User: The target is the Clp protease adapter ClpS from Helicobacter pylori: MKMYNIPTPTMAQVIMVDDPITTTEFVISALRDFFDKSLEEAKALTSSIHRDGEGVCGVYPYDIARHRAAWVRDKAKALEFPLKLLVEEIK

The starting antibody Fv is: VH: QVQLVQSGAEVKKPGASVKVSCKAFGYTFTDNFIHWVRQAPGQGLEWVGWINPNKGNARYAQKFQGRVTMTRDTSISTAYMELSRLRSDDTAVYYCARAPRTSPGELISWGQGTMVTVSS VL: DIQMTQSPSSVSASVGDRVTIACQASQYISDDLNWYQQRPGKAPQLLIYKATNLHSGVPSRFSGSGSGTDFTLTINSLQPEDFATYYCQQDYVIPATFGGGTKLEIK

Co-folded model of the target and the binder:
């Protein structure tokens, strides 16, 4: 079997940015539904995001990170929340 | 009324650093992100990064990682951008711009720009 | 990064003309697109946000349309003060990215 050089996937972190409009309930739900957090992890991270101004939701291959961030952004937008997420490559 | 006033033009040699200031007037400084955007002569707009003046956390475009630092002093409503290890292709007008935390990507007020010239 | 492609890069038109400028995103960005006007020697100014909404003080001859990846800025009845360069910018995800600009020249 020949081994080819397969590019390693670029890893990225998804960062959620605190804002004064998006509700705690929405953030907890998003962390559970799209970032695979338990209820207790989601509550803790939600508090951390509010305290620190931002928080890391997870680390994924870049394309997956982008898709998860986009999905959450779209759900927030549907509820008229200005929630923004960043996708930052880890090098 | 709302105004962002930037520091004056700078002439630098390659390898030096520059620190540009942006003083805010007429709005609540800590309720708005400050973005930094540059424009090389005759070219378009390029995002450099942003800072949350409330918490002080900053994020940078990948090409500036390791060379740019964004800070602020909330007591004087002033944001700063420092760019190190300057090279000739860093020659540009550097703008600060504000975006409300409720619409963090909408650049609703801009400073007048600071020309930074890097030449040997 | 999401790449923003503007077309045309420049356009010449007469006062009173209708001018249309296009902006295309390299991926889906919903309606998270802003337009800026930059007059010669001046800083950019926000013109349109969320693809279609006029920023405060912007004349109604300006309008924006589009969603997803394809967006349009339209100027109805071009005026002499509209001589400027126009930039689109996505704010769907950070880092924000700008189109290359469209320079509008008055014949």

Where does it sit?

Advisor: Every structure and binding verdict here is a prediction from a modeled interface, not a measurement. HC and LC mark the antibody's heavy and light chains, each numbered sequentially; unprefixed residues belong to ClpS.

The HC covers hydrophobic Ile15, Val17 and Leu86, reaching acidic Asp18, Glu54 and Glu88 and the Pro20 loop. The LC faces basic Arg73, Lys77 and Lys84. Each design is compared with its parent, the best so far.

User: Characterise the effect of LC Tyr92Arg + LC Pro95Leu on binding.

Advisor: Unfavourable: predicted binding suffers. In CDR-L3, arginine replaces tyrosine's hydrogen bond to Asp74 with a salt bridge but gives up packing against Ala70 and Arg73. The leucine reaches Lys84. Added positive charge may suit this basic patch poorly, though neither substitution is isolated.

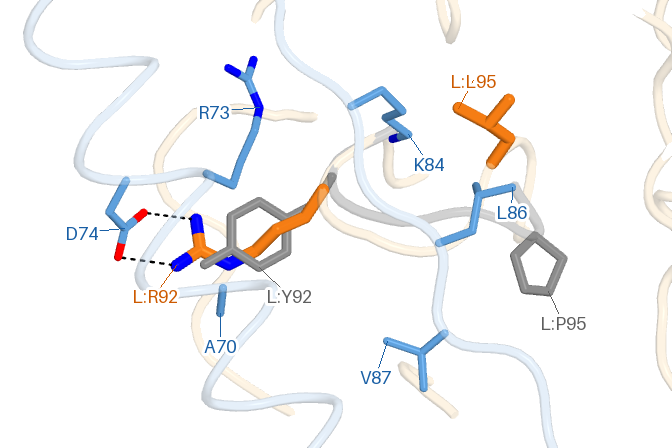
LC Tyr92Arg + LC Pro95Leu near Arg73, Asp74 and Lys84, with old side chains gray, new ones orange and target residues blue. Each close-up shows one of several predicted models, with close polar atoms joined by dashes; the description keeps to bonds found in a majority of the models.

User: Is LC Asp91Gly an improvement over the parent?

Advisor: No, it's predicted to be a large step backward. This CDR-L3 aspartate holds Lys84 through a salt bridge and a backbone hydrogen bond. With glycine, no reliable pose emerges, perhaps because the loop becomes too flexible.

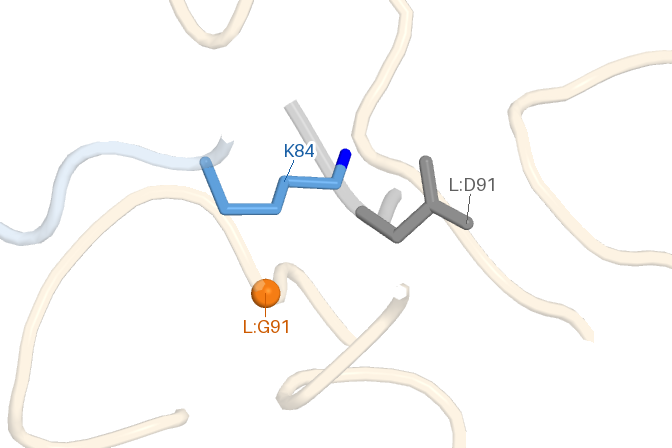
LC Asp91Gly beside Lys84.

User: Would HC Pro104Ile + LC Ser30Asp be considered affinity-maturing?

Advisor: No, it erodes predicted affinity. Isoleucine in CDR-H3 rests against Lys84 as proline does. The new CDR-L1 aspartate contacts Lys77 but lies near Asp74, while LC Lys50 approaches Arg73 and Lys77, so charge repulsion may contribute.

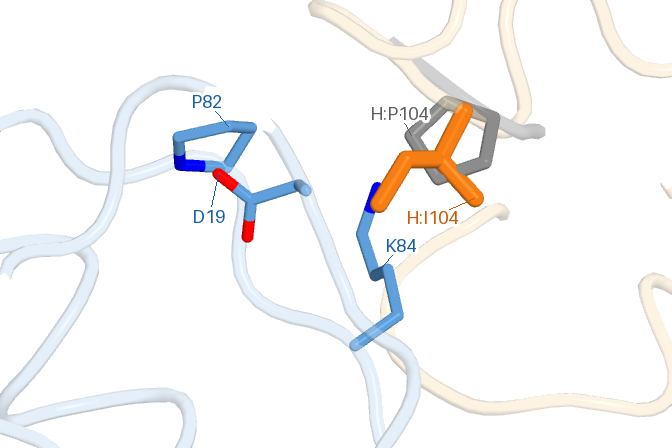
HC Pro104Ile with Asp19, Pro82 and Lys84.

User: What does HC Thr102Leu do to binding?

Advisor: Modeled binding suffers badly. Both side chains lie against Pro20 and Ile21, but the HC Arg101 salt bridge to Asp18 and the HC Phe33 contact with Val17 disappear. The bulkier leucine may displace neighbouring parts of CDR-H3.

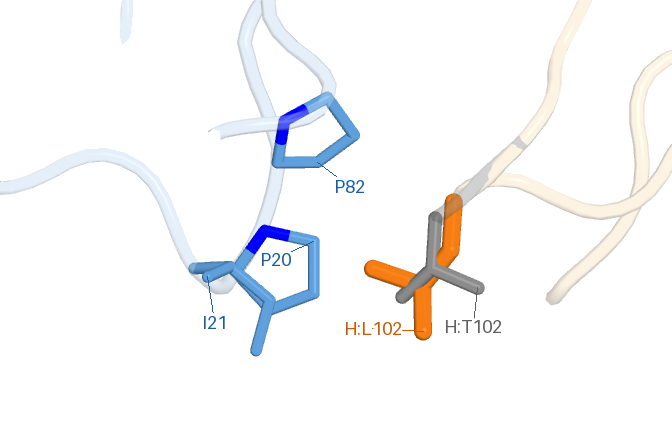
HC Thr102Leu with Pro20, Ile21 and Pro82.

User: Does HC Thr102Leu + HC Pro104Ile improve on the parent?

Advisor: No, it's a predicted step backward. Leucine retains Pro20 and Ile21, and isoleucine touches Val17 as well as Lys84. However, HC Phe33 leaves Val17, HC Arg59 leaves Leu86, and LC Lys50 nears positively charged Arg73 and Lys84.

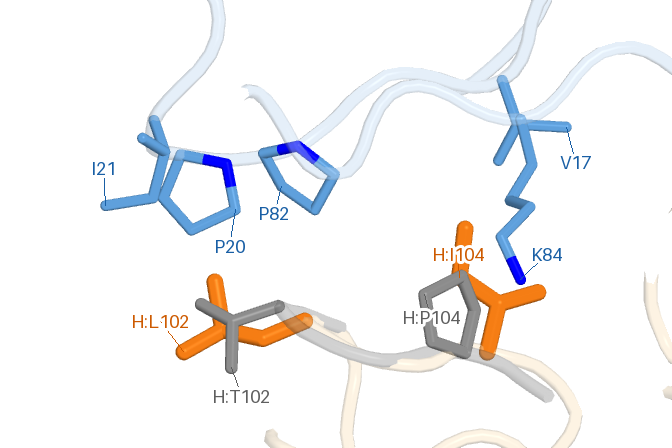
HC Thr102Leu + HC Pro104Ile with Val17, Pro20, Ile21 and Lys84.

User: Would LC Asp32Trp + LC Tyr92Trp mature affinity?

Advisor: No, computed affinity falls sharply. In the parent, the aspartate pairs with Arg73 and Lys77, and the tyrosine lies along Ala70 and Arg73. The variant cannot be placed reliably; lost charge pairing and excess bulk are both plausible causes.

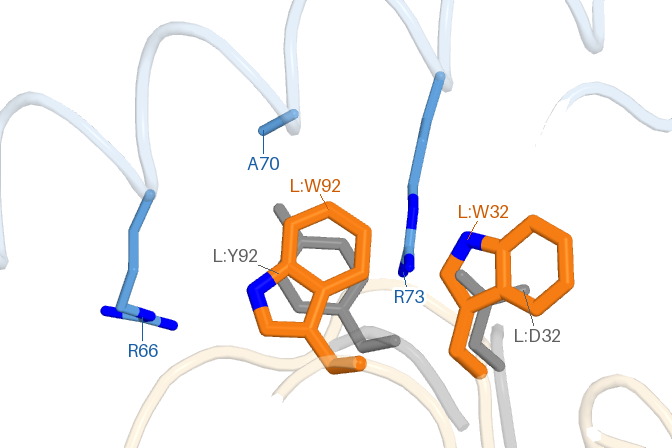
LC Asp32Trp + LC Tyr92Trp near Arg66, Ala70 and Arg73, with the parent overlaid on the new pose.

User: Characterise the effect of HC Phe33Tyr + LC Asp91His.

Advisor: Neutral: predicted binding is essentially unaltered, and the parent stays. Histidine keeps the backbone bond to Lys84 and replaces the salt bridge with a hydrogen bond, suggesting that negative charge is dispensable here. In CDR-H1, tyrosine only grazes Val17, where phenylalanine packs.

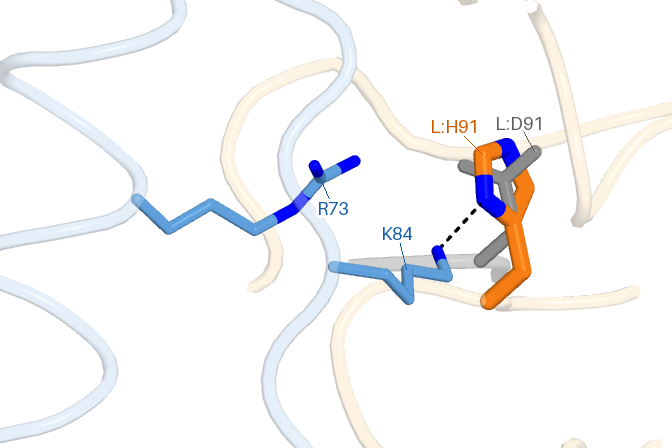
LC Asp91His with Arg73 and Lys84.

User: Is HC Arg59Lys an improvement?

Advisor: No, it's a modeled step backward. The CDR-H2 arginine bridges both Glu54 and Glu88. Lysine keeps Glu54 and the packing against Ile15 and Leu86, but loses Glu88. Positive charge alone apparently cannot reproduce arginine's fit.

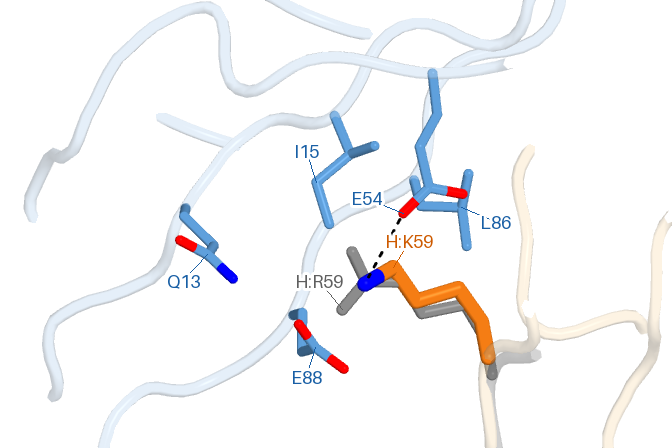
HC Arg59Lys with Ile15, Glu54, Leu86 and Glu88.

User: Is HC Lys55Tyr + HC Pro104Val affinity-maturing?

Advisor: No, it probably erodes predicted affinity. Tyrosine in CDR-H2 bonds to the backbone of His50 instead of Arg51 and spreads across Arg51, Asp52 and Gly53. Valine retains Lys84. Lost packing of HC Asn57 on Glu54 and HC Arg59 on Ile15 may offset the gains.

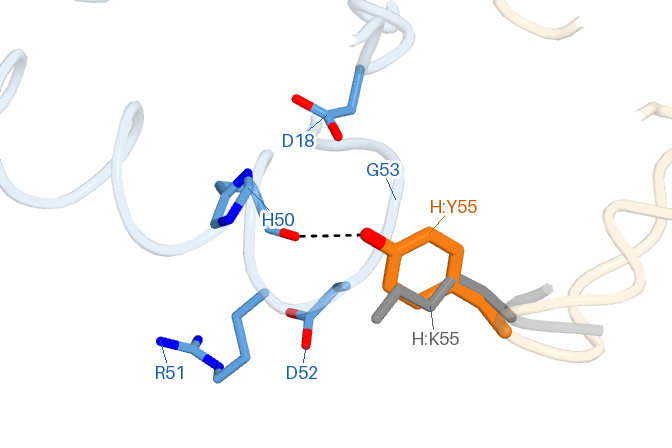
HC Lys55Tyr with His50, Arg51, Asp52 and Gly53.

User: How does HC Phe33Tyr + LC Tyr28Val affect binding?

Advisor: Expected binding is about the same, so neither is kept. The new tyrosine only brushes Val17 and Asp18, while valine in CDR-L1 gives up a marginal contact with Asp74 that seems to matter little.

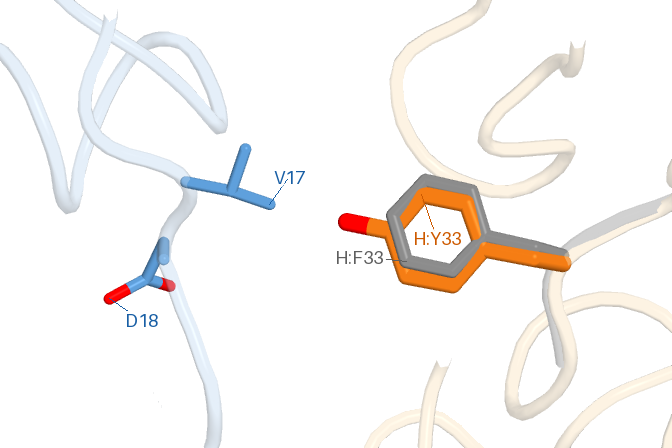
HC Phe33Tyr with Val17 and Asp18.

User: Does HC Trp50Leu + LC Ser30Gln beat the parent?

Advisor: No, it's a large predicted setback. Tryptophan in CDR-H2 covers Val17 and Leu86, whereas leucine makes no lasting contact. Glutamine gains a hydrogen bond to Asp74, and the pose shifts. Uncovering the hydrophobic strands is a plausible cause, though the pairing leaves that open.

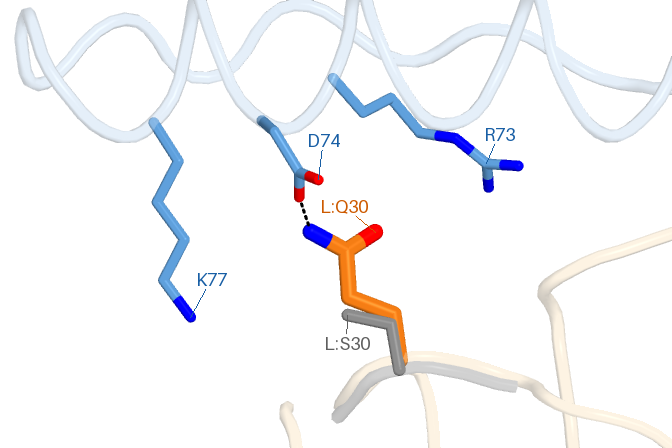
LC Ser30Gln near Arg73, Asp74 and Lys77, with the parent overlaid on the new pose.

User: Would HC Phe33Val count as affinity-maturing?

Advisor: Yes, it matures predicted affinity, and this design becomes the parent. Valine gives up the ring's contact with Val17, HC Lys55 loses its bond to Arg51, and HC Thr102 leaves Pro20. These losses do not explain the gain.

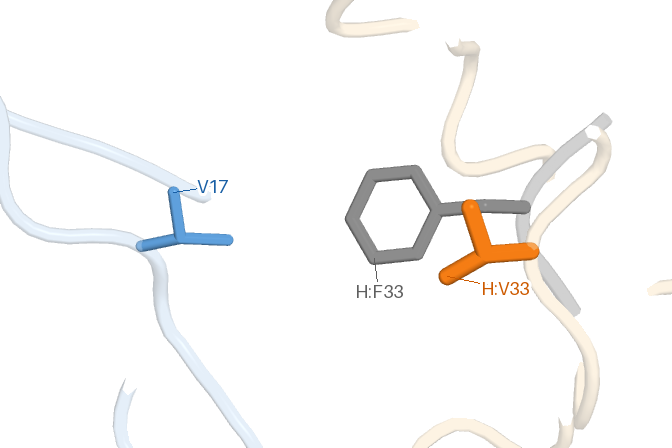
HC Phe33Val with Val17.

User: Characterise the effect of HC Val33Tyr + LC Asp91Phe.

Advisor: Favourable: predicted binding improves, and both carry forward. In a shifted pose, tyrosine reaches Val17 and hydrogen-bonds to the Gly53 backbone. Phenylalanine keeps the backbone bond to Lys84 and trades the salt bridge for packing against Lys84 and Leu86. Lysine's long hydrocarbon stem may welcome a ring, but neither substitution can take sole credit.

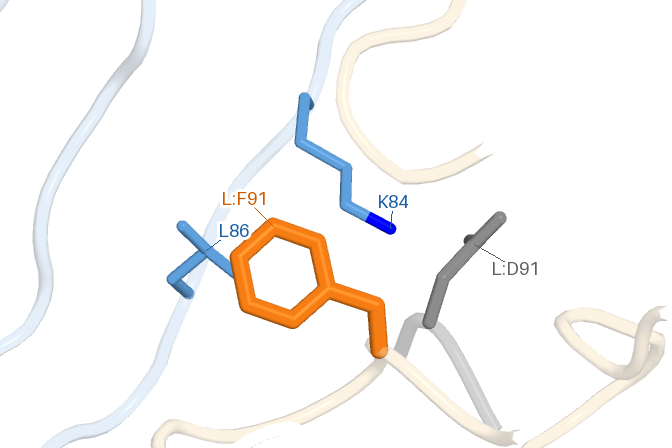
LC Asp91Phe near Lys84 and Leu86, with the parent overlaid on the new pose.

User: Is HC Asn52Tyr + HC Lys55His an improvement over this parent?

Advisor: No, the prediction is probably a step backward. Tyrosine settles against Gly53, which asparagine only skims. Histidine keeps Asp52 and adds packing and a bond to the Arg51 backbone. HC Asn57, however, loses its hydrogen bond to Glu54, which may outweigh these additions.

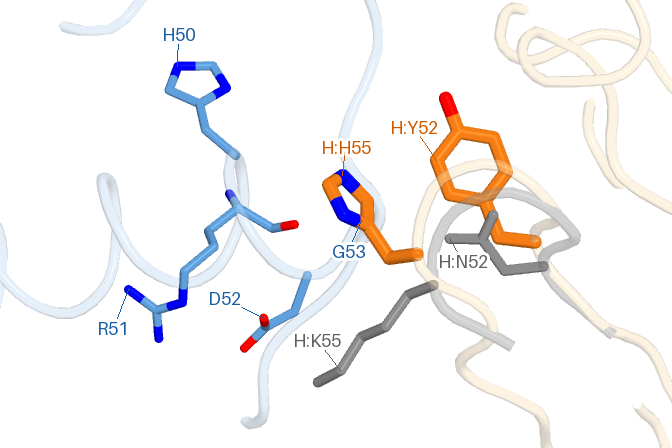
HC Asn52Tyr + HC Lys55His with His50, Arg51, Asp52 and Gly53.

User: Would HC Arg101Tyr + LC Asp31Tyr mature affinity?

Advisor: No, it severely erodes modeled affinity. The CDR-H3 arginine pairs with Asp18, and the CDR-L1 aspartate with Arg73 and Lys77. Both tyrosines hardly engage the target. Lost charge complementarity is the likely reason, with each side's share unknown.

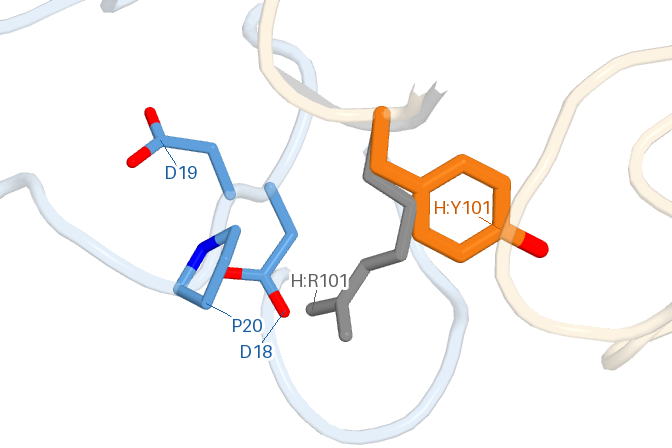
HC Arg101Tyr with Asp18, Asp19 and Pro20.

User: What is the effect of HC Thr102Asn + LC Ile94Phe?

Advisor: Unfavourable: computed binding suffers. Asparagine preserves the Pro20 and Pro82 contacts. Phenylalanine in CDR-L3 keeps Glu88 and the backbone bond with Val87 but loses Leu86, perhaps because a flat ring fits less well than a branched chain. Either substitution could be responsible.

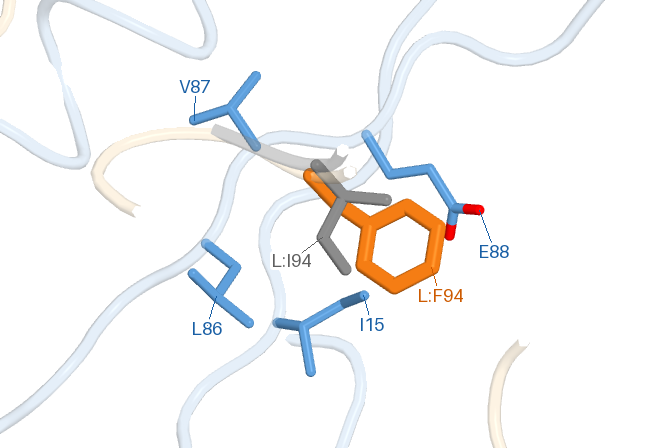
LC Ile94Phe with Ile15, Leu86, Val87 and Glu88.

User: Does HC Gly105Ser + LC Ile94Leu improve on the parent?

Advisor: Yes, it's a predicted improvement and becomes the parent. Serine in CDR-H3 hydrogen-bonds to Lys84, where glycine offers no stable contact. Leucine preserves isoleucine's packing against Leu86 and Glu88 and its backbone bond with Val87. The new hydroxyl may help, though its effect is not isolated.

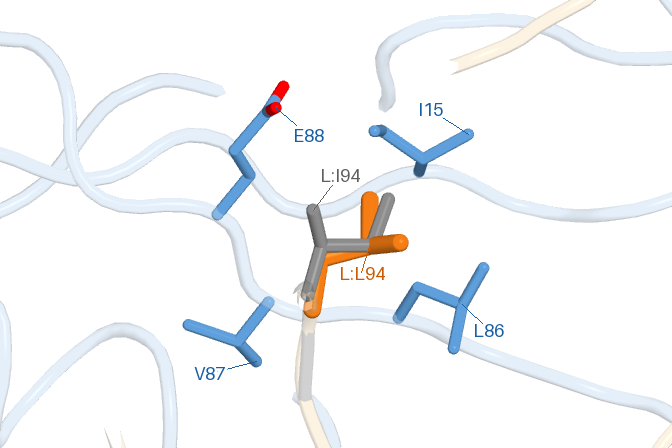
LC Ile94Leu with Ile15, Leu86, Val87 and Glu88.

User: Is HC Thr102Phe an affinity-maturing substitution?

Advisor: No, expected affinity declines. The ring meets Pro20, Ile21 and Pro82 just as threonine does, but HC Arg101 no longer packs against Pro20, nor LC Phe91 against Lys84. As with leucine, extra size seems to disturb other contacts.

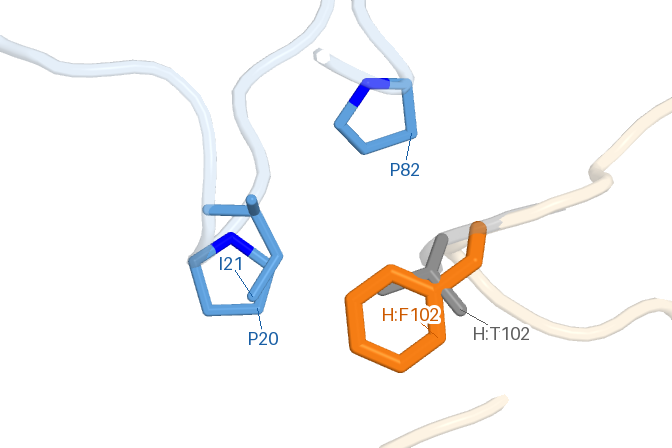
HC Thr102Phe with Pro20, Ile21 and Pro82.

User: Characterise the effect of HC Arg59His.

Advisor: Neutral: predicted binding is about unchanged, and arginine stays. Histidine hydrogen-bonds to Glu54 and rests against it, giving up Ile15 and the salt bridges. The Glu88 bridge thus seems dispensable in this parent, so its loss may not fully explain the earlier lysine result.

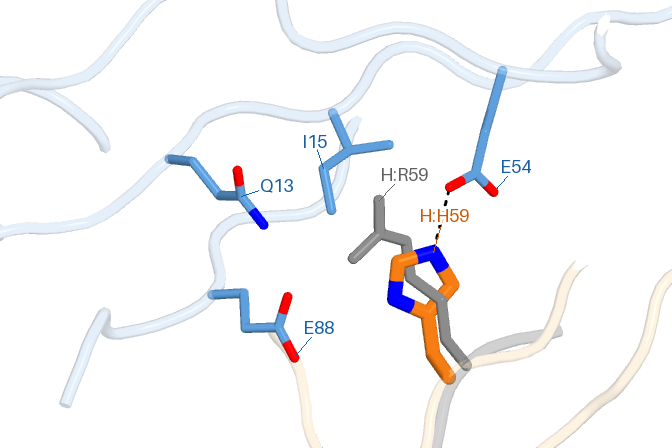
HC Arg59His with Gln13, Ile15, Glu54 and Glu88.

User: Which design is best overall?

Advisor: The one carrying HC Phe33Tyr + HC Gly105Ser + LC Asp91Phe + LC Ile94Leu. It is predicted to bind far better than the start, with a confidently modeled interface.

Its sequence is: VH: QVQLVQSGAEVKKPGASVKVSCKAFGYTFTDNYIHWVRQAPGQGLEWVGWINPNKGNARYAQKFQGRVTMTRDTSISTAYMELSRLRSDDTAVYYCARAPRTSPSELISWGQGTMVTVSS VL: DIQMTQSPSSVSASVGDRVTIACQASQYISDDLNWYQQRPGKAPQLLIYKATNLHSGVPSRFSGSGSGTDFTLTINSLQPEDFATYYCQQFYVLPATFGGGTKLEIK

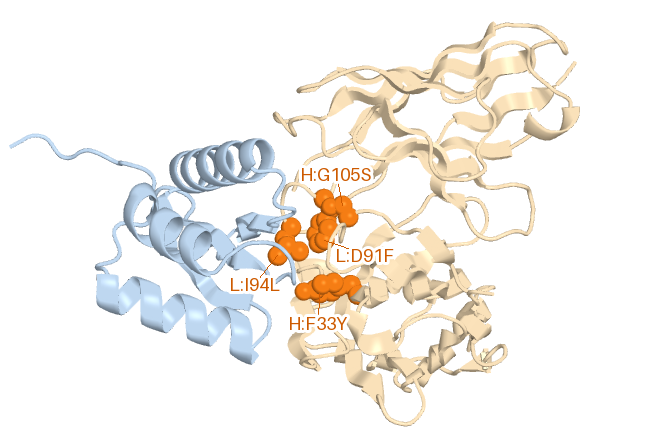
The final complex, with ClpS pale blue, the antibody pale orange and side chains that differ from the start as orange spheres.

User: What does this target want from a binder?

Advisor: The predictions favour a hydrophobic centre: HC Tyr33 on Val17, with HC Trp50, LC Phe91 and aliphatic LC Leu94 around Leu86. A ring at HC position 33 depends on context, since valine beats the original phenylalanine. Lys84 is held by LC Phe91, the small polar HC Ser105 and acidic LC Asp32.

Around that centre, they favour complementary partners: HC Arg101 for Asp18, LC Asp31 for Lys77, LC Tyr92 along Arg73, and arginine or histidine rather than lysine at HC position 59 for Glu54.

They disfavour enlarging HC Thr102 and placing glycine at LC position 91. Paired substitutions also caution against shrinking HC Trp50, replacing HC Pro104, or exchanging the charged residues at the rim for aromatics. Extra contacts alone do not ensure better predicted binding.